The starting design was a nanobody set against an ABM domain-containing protein from Chloroflexota, covering a stretch of helix and the loop and strand that follow it. All structures and binding effects described here were computed, not measured.

Target sequence, possibly one domain of the protein: MAAISRTVISIKEGKMGDAYQLVDAQSHLASEIDGMIGFLVAQTGENELTVMGVYETTKAAETATPVVMQAMGTMASLMEGEPNRGIYPGVWFSE

Starting nanobody sequence: EVQLVESGGGVVQPGGSLRLSCVASRITVSLYMMAWYRQTPGNQRDWLATIWPNGGTNYADSVKGRFTVSRDNAKNTVYLQMNSLRPEDTALYYCRDSDRDYWGQGTLVTVSS

Predicted starting complex, target first:
């Protein structure tokens, strides 16, 4: 069963541009994490990013958490509040 | 099972300082987001501060400049240094593993003259 991580991040007023630069710096993360199929970042609000990671298994998603949080920590000073994160069993499709 | 044990609470005068400790077991605190919250009776828990695996931190506006979150990886312990304490800081203080949503039992801080 594939797994999806979801991390919802509130960004401080005026800091979204800086946040995008840090996100871009992580573009290679999928090739560095065992069992990660890919990840995507969506702007889901004026000051909100949603990061989703797609993994081969729930275990792969759980094992990756320290590496992912290490990378997300580079944005800590840009964040408002604490991110909302969960790991869910799921499916994904591609052509 | 992850266990988080807070300590260091007590009674302190306004303007005073306290350092809270959160000792973790079955989790390495440097690998996960670790956070401090507080709660007054009849209210929901309020977020105060988070420390990230890379050492980055962020704070609620109400405590910024007065509270500092830190950790000692050798002791697997997260700290909250609280300075310039006010009566409104009186609360039950909780440590949280924000990645797995584990909570400690809390330590009581009372700020009164």
């Amino acid at each position: 069963m594939a797994a999806i991580s979801r991390t919802v991040i509130s960004i401080k007023e005026g800091k979204m541009g800086d946040a995008y630069q840090l996100v871009d710096a992580q573009s290679h993360l999928a090739s560095e994490i065992d069992g990660m199929i890919g990840f995507l970042v969506a702007q889901t609000g004026e000051n909100e990013l949603t990061v989703m990671g797609v993994y081969e298994t729930t275990k792969a998603a759980e094992t990756a958490t320290p590496v992912v949080m290490q990378a997300m920590g580079t944005m800590a000073s840009l964040m408002e509040g604490e991110p909302n994160r969960g790991i869910y069993p799921g499916v994904w499709f591609s052509e | 099972e992850v266990q988080l044990v807070e300590s260091g609470g007590g009674v302190v005068q306004p303007g005073g300082s306290l350092r809270l400790s959160c000792v973790a077991s079955r989790i390495t605190v440097s690998l996960y987001m670790m956070a401090w919250y507080r709660q007054t009776p009849g209210n929901q828990r309020d977020w105060l501060a988070t420390i990230w695996p890379n050492g980055g931190t962020n704070y609620a506006d109400s405590v910024k400049g007065r509270f500092t979150v830190s950790r000692d990886n050798a002791k697997n312990t997260v700290y909250l240094q609280m300075n310039s304490l006010r009566p409104e800081d009186t609360a039950l203080y909780y440590c949280r593993d924000s990645d797995r949503d584990y909570w400690g039992q809390g330590t009581l801080v009372t700020v009164s003259s």

Numbering runs sequentially along each chain, not by an antibody scheme, and residues belong to the binder unless marked as the target's.

In CDR1, L31 and Y32 rested on target P66, with Y32 also reaching target T65, while M33 lay against target M69 and P83. CDR2 followed the helix: P53 met target M69 and Q70, N54 met target G73, and W52 spread across target M72, G73, A76, M79 and P83. Polar groups converged on target E82, which had hydrogen bonds with Y37, W47, T50 and S98 and a salt bridge with R96. In CDR3, D99 paired with target R85. Two framework residues sat near like charges, D61 by target E80 and K64 by target K12.

This design was the initial baseline. Each variant was built from the current baseline and compared with it.

The first variant was Y32->F/A35->H/G56->W. Y32 had covered target T65 and P66, whereas A35 only grazed target E82 and G56 hardly reached target G73 and A76. It underperformed in silico and was dropped. H35 met target P83 and W56 met target A76 and S77, but the pose shifted: F32 kept only target T65, W52 lost target A76, and N54 lost target G73. Accommodating larger side chains may have cost more than their new contacts supplied.

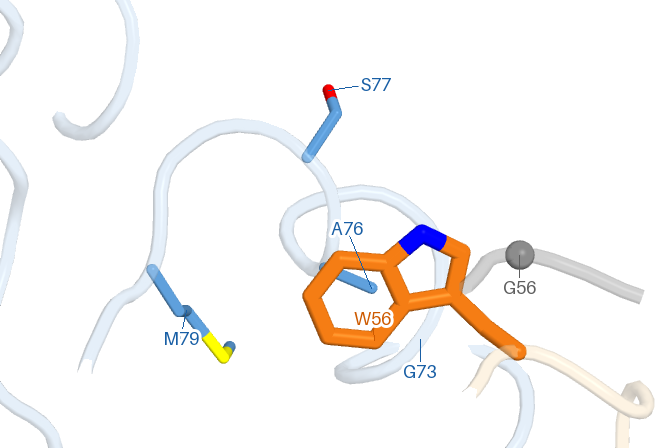
G56->W near target G73, A76, S77 and M79, with the old side chain gray, the new one orange and target residues blue. Dashes in these pictures mark polar contacts in a single prediction; the text counts only contacts that most of the models share.

In N54->I/S98->G/D99->E, the residues replaced were N54, against target G73; S98, hydrogen-bonded to target E82; and D99, which touched target T65 and M69 besides pairing with target R85. This variant underperformed by a wide margin, and no reliable pose emerged. Glycine has no hydroxyl to offer, and glutamate holds its charge farther out than aspartate, so disturbed polar contacts are one possible cause.

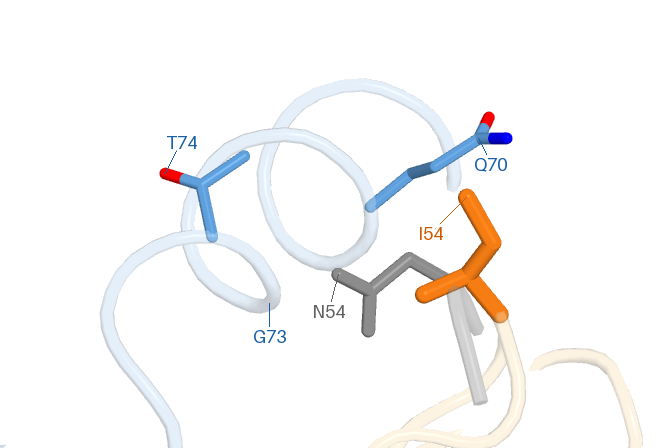
N54->I beside target Q70, G73 and T74.

A35->H/T50->Y/G56->W changed T50, a hydrogen-bond partner of target E82, along with the two small residues that skimmed target E82, G73 and A76. It fell far below the baseline in silico and could not be placed with confidence. All three substitutions added bulk, which suggests crowding.

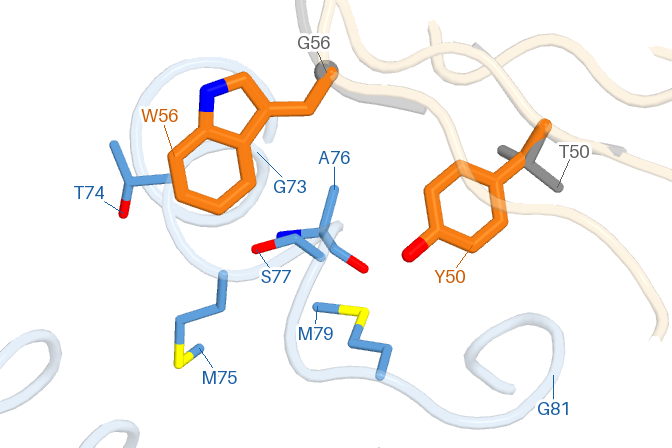
G56->W and T50->Y, overlaid on the earlier design's pose, near target G73, A76, M79 and G81.

Next came L31->S/T57->V/S98->K. L31 had leaned on target P66, T57 had brushed target A76 and S77, and S98 had bonded to target E82. The variant outperformed the starting design in silico and became the baseline. K98 formed a salt bridge with target E82 and a hydrogen bond to the backbone of target P83. S31 still met target P66, and V57 remained peripheral. Elsewhere, W52 gained target M69 as D99 lost it, N58 gained target M79, and M33 traded target P83 for target R85. The salt bridge is a tempting explanation, but any of the three substitutions could have supplied the gain.

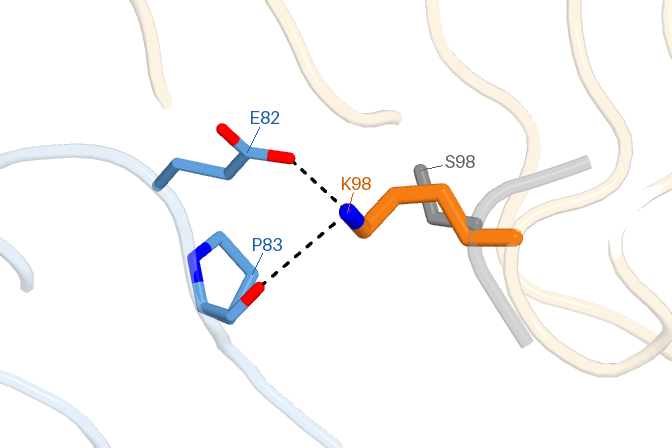
S98->K with target E82 and P83.

S31->N altered only the serine lying against target P66. In silico it performed on a par with the baseline, which stayed in place. N31 held the same contact, while M33 regained target P83 and Y32 lost target P66. Either small polar side chain apparently suited this spot.

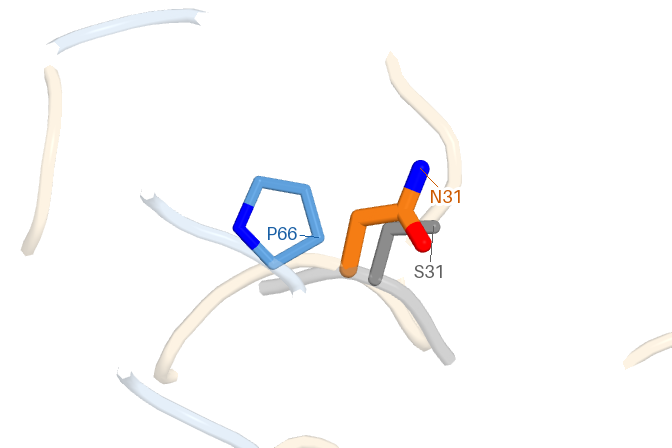
S31->N next to target P66.

G56->N put a side chain on the glycine that scarcely reached target G73 and A76. The result underperformed the baseline. N56 made a hydrogen bond to the backbone of target G73, but N58 lost its packing against target M79. In this setting, the new bond may not have repaid that loss or the cost of taking an amide out of water.

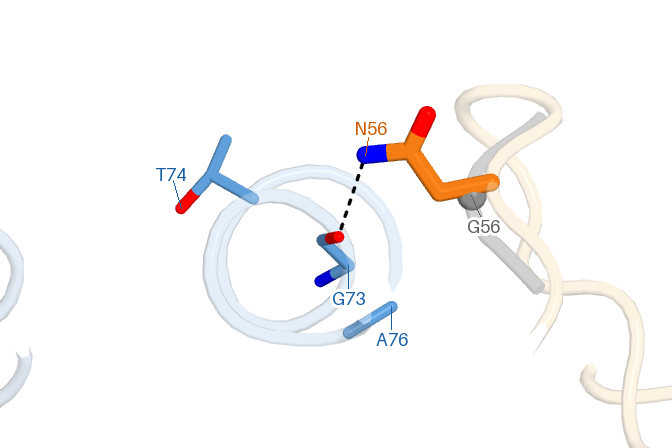
G56->N alongside target G73, T74 and A76.

S31->G/P53->N/R96->Y spanned the interface: S31 had touched target P66, P53 had sat on target M69 and Q70, and R96 had paired with target E82. It underperformed severely, leaving no trustworthy pose. Losing either the positive charge beside the glutamate or the proline's rigidity could account for this.

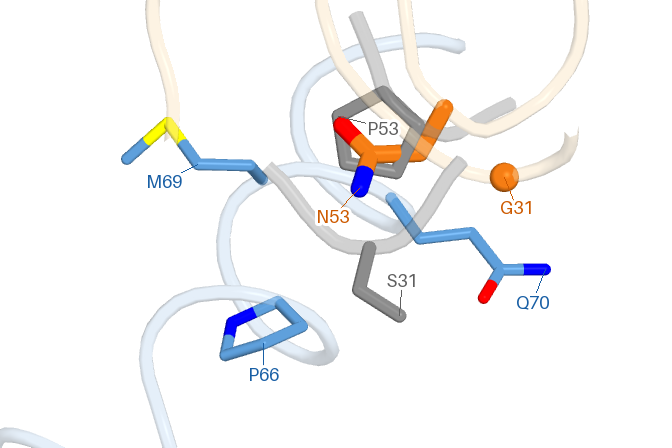
P53->N and S31->G near target P66, M69 and Q70.

Another variant combined N54->D/G56->A/K98->S. N54 had contacted target Q70 and G73, bonding to the latter's backbone, and G56 had skimmed target G73 and A76. K98 had engaged target E82 and the backbone of target P83. The combination greatly underperformed in silico. D54 and A56 made only glancing contact, and S31 and Y32 lost their packing on the helix, although S98 and T50 both bonded to target E82. Aspartate lacks the amide that lets asparagine donate a hydrogen bond to a backbone carbonyl, which may have loosened the fit.

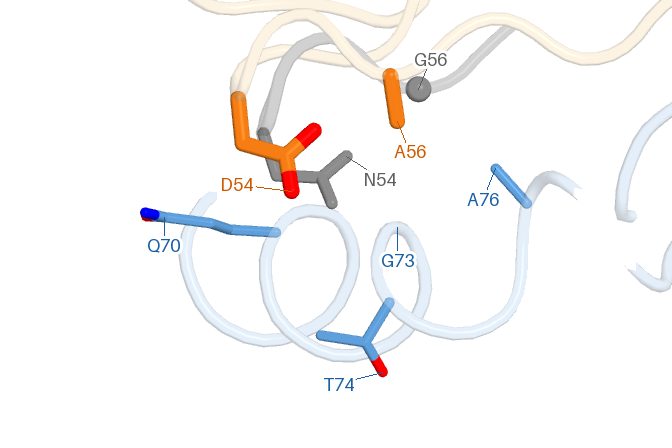
N54->D and G56->A by target Q70, G73, T74 and A76.

D99->W replaced the aspartate that touched target T65 and formed a salt bridge with target R85. This substitution alone underperformed heavily, and the pose became uncertain. A compact acid probably suited the neighboring arginine much better than a large, neutral ring did.

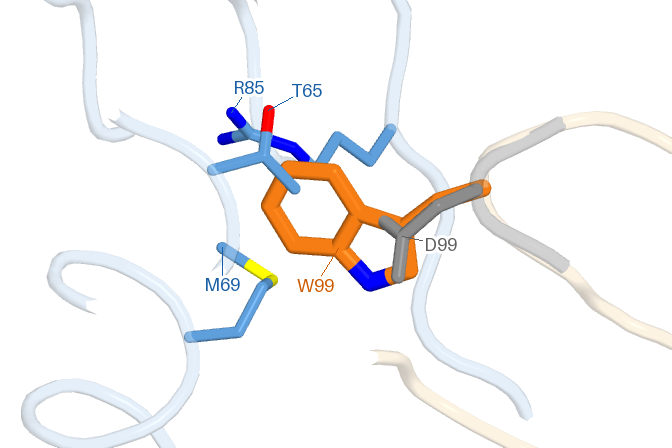
D99->W, overlaid on the earlier design's pose, with target T65, M69 and R85.

S31->L/W52->F/N54->D involved S31 at target P66, N54 at target Q70 and G73, and W52, which covered target M69, M72, G73, M79 and P83. It trailed the baseline by a long way in silico. With no dependable pose, contacts could not explain why, though N54->D had now appeared in two steep declines.

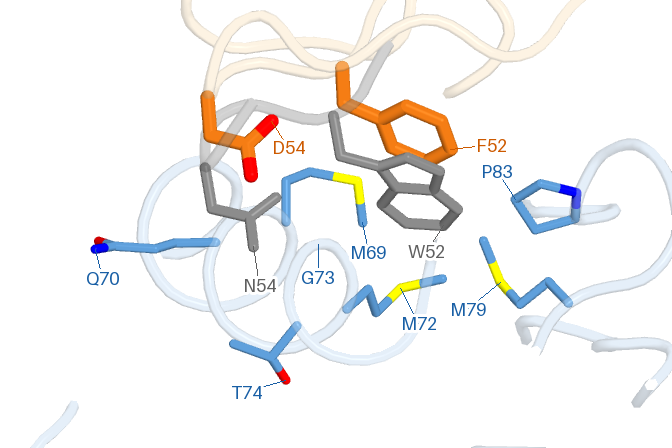
W52->F and N54->D among target M69, Q70, M72, G73, M79 and P83.

P53->L exchanged the proline resting on target M69 and Q70. The variant underperformed sharply and had no well-defined placement. Since leucine is also nonpolar, the position seemed to need something more specific, perhaps proline's compact shape or its restraint of the CDR2 backbone.

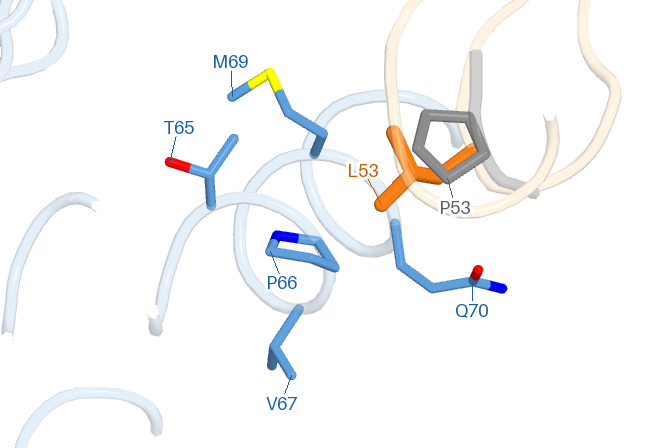
P53->L, overlaid on the earlier design's pose, near target P66, M69 and Q70.

In S31->G/T50->Y/N54->Y, the outgoing S31 had met target P66, T50 had just reached target P83, and N54 had lain against target Q70 and G73. This set also underperformed greatly, without a credible pose. Two tyrosines may have been too large for the space between CDR2 and the target.

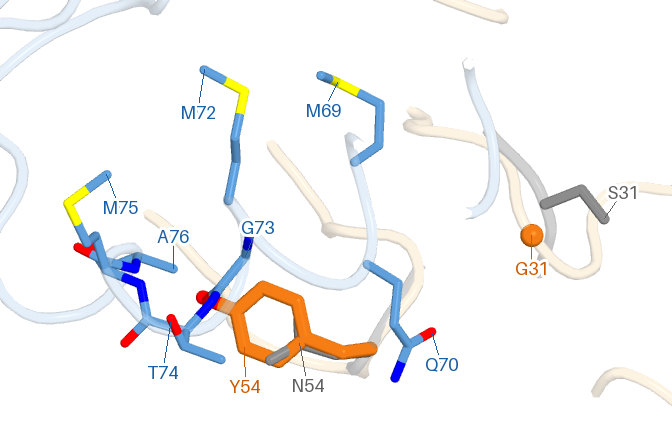
N54->Y and S31->G, overlaid on the earlier design's pose, by target M69, Q70, G73 and A76.

S31->N/W52->F/G56->N brought together three substitutions seen before. S31 had touched target P66, W52 had covered the methionine-rich patch around target M72 and M79, and G56 had grazed target G73 and A76. Together they outperformed the baseline in silico, and all were carried forward. F52 lay against target M72, G73, A76, M79 and P83, N56 bonded to the backbone of target G73, and N31 kept target P66. W47 and T50 gained hydrogen bonds to target E82, though Y37 lost its packing there. Alone, S31->N had been neutral and G56->N unfavorable, so the smaller ring may have helped directly or let its neighbors settle differently. W52->F was never tested by itself, however.

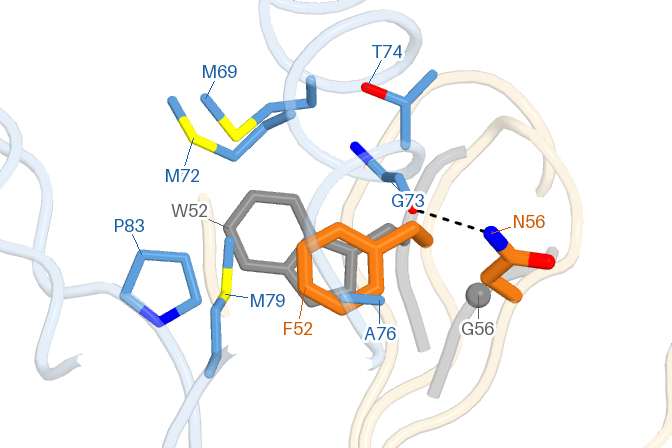
W52->F and G56->N against target M69, M72, G73, A76, M79 and P83.

A35->P/N54->H/N58->Y followed. A35 had lain at the fringe of target E82, N54 had bonded to the backbone of target G73, and N58 to the backbones of target A76 and G81. The variant underperformed the new baseline by far, and its pose was unresolved. Replacing both amides with rings may have broken those bonds, and proline may have distorted the nanobody's own backbone.

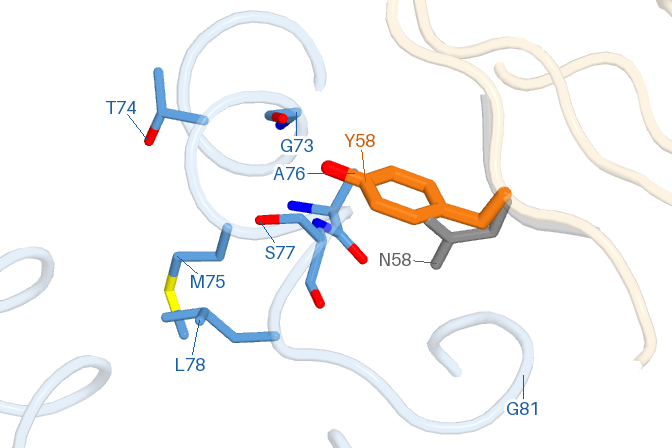
N58->Y, overlaid on the earlier design's pose, near target A76, S77, L78 and G81.

K98->S restored the original serine in place of a lysine that formed a salt bridge with target E82 and a hydrogen bond with target N84. It outperformed in silico and became the baseline. S98 bonded to target E82, Y37 packed against that glutamate again, and F52 reached target M69. N58 exchanged target A76 for the backbone of target M79, and W47 lost its bond to target E82. With R96 already supplying a positive charge, a small hydroxyl may have fitted better than another long cation. In hindsight, the gain from L31->S/T57->V/S98->K may have owed little to the lysine.

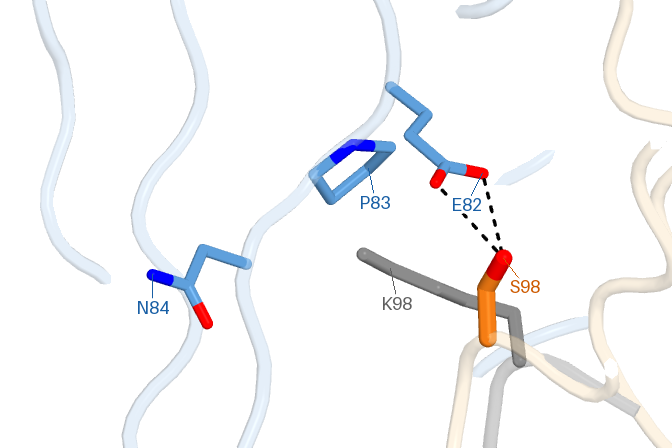
K98->S beside target E82, P83 and N84.

N31->V/N54->D/N56->L replaced three asparagines: N31 on target P66, N54 on target Q70 and G73, and N56, bonded to the backbone of target G73. It underperformed by a large margin and yielded no convincing pose. Removing both hydrogen-bond donors near target G73 was a plausible cause.

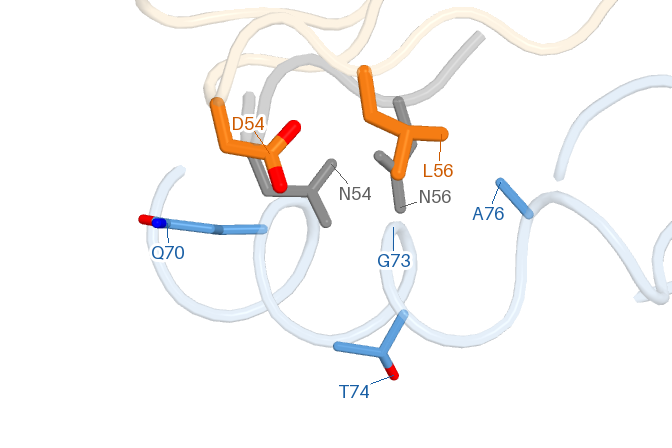
N54->D and N56->L near target Q70, G73, T74 and A76.

The best design overall was therefore the one produced by K98->S. It carried L31->N/W52->F/G56->N/T57->V relative to the start, which it far outperformed in silico, and its interface was predicted with confidence.

Final nanobody sequence: EVQLVESGGGVVQPGGSLRLSCVASRITVSNYMMAWYRQTPGNQRDWLATIFPNGNVNYADSVKGRFTVSRDNAKNTVYLQMNSLRPEDTALYYCRDSDRDYWGQGTLVTVSS

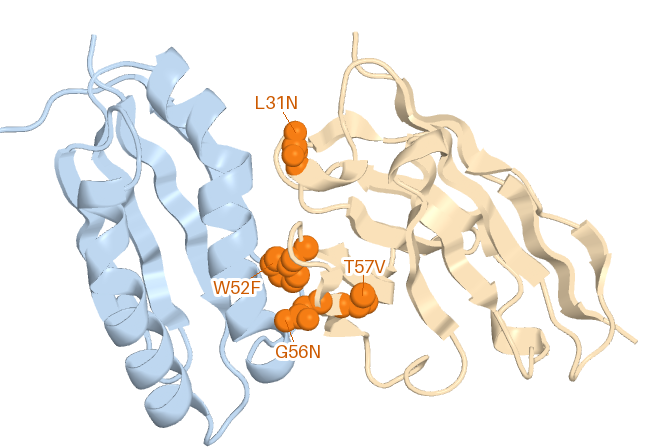
The final complex, with the target pale blue, the binder pale orange and side chains that differ from the start as orange spheres.

For this target, the predictions favored an aromatic ring at binder position 52 over the nonpolar patch of target M69, M72, A76, M79 and P83, with phenylalanine doing best in the company of N31 and N56. Around it they favored proline at 53 and neutral amides at 54 and 58, able to reach exposed target backbone. Target E82 was best served by R96 for charge, the hydroxyls of Y37, T50 and S98 for hydrogen bonds, and W47 for packing. Target R85 was matched by a short acid at 99, while position 31 accepted serine or asparagine against target P66.

The predictions argued most directly against leucine at 53 and tryptophan at 99. They also disfavored every variant that replaced N54 or put large rings at 35, 50, 56 or 58, although those substitutions always came with others. An added hydrogen bond or salt bridge did not by itself ensure better predicted binding: the favored side chains were those that fitted alongside the contacts already there.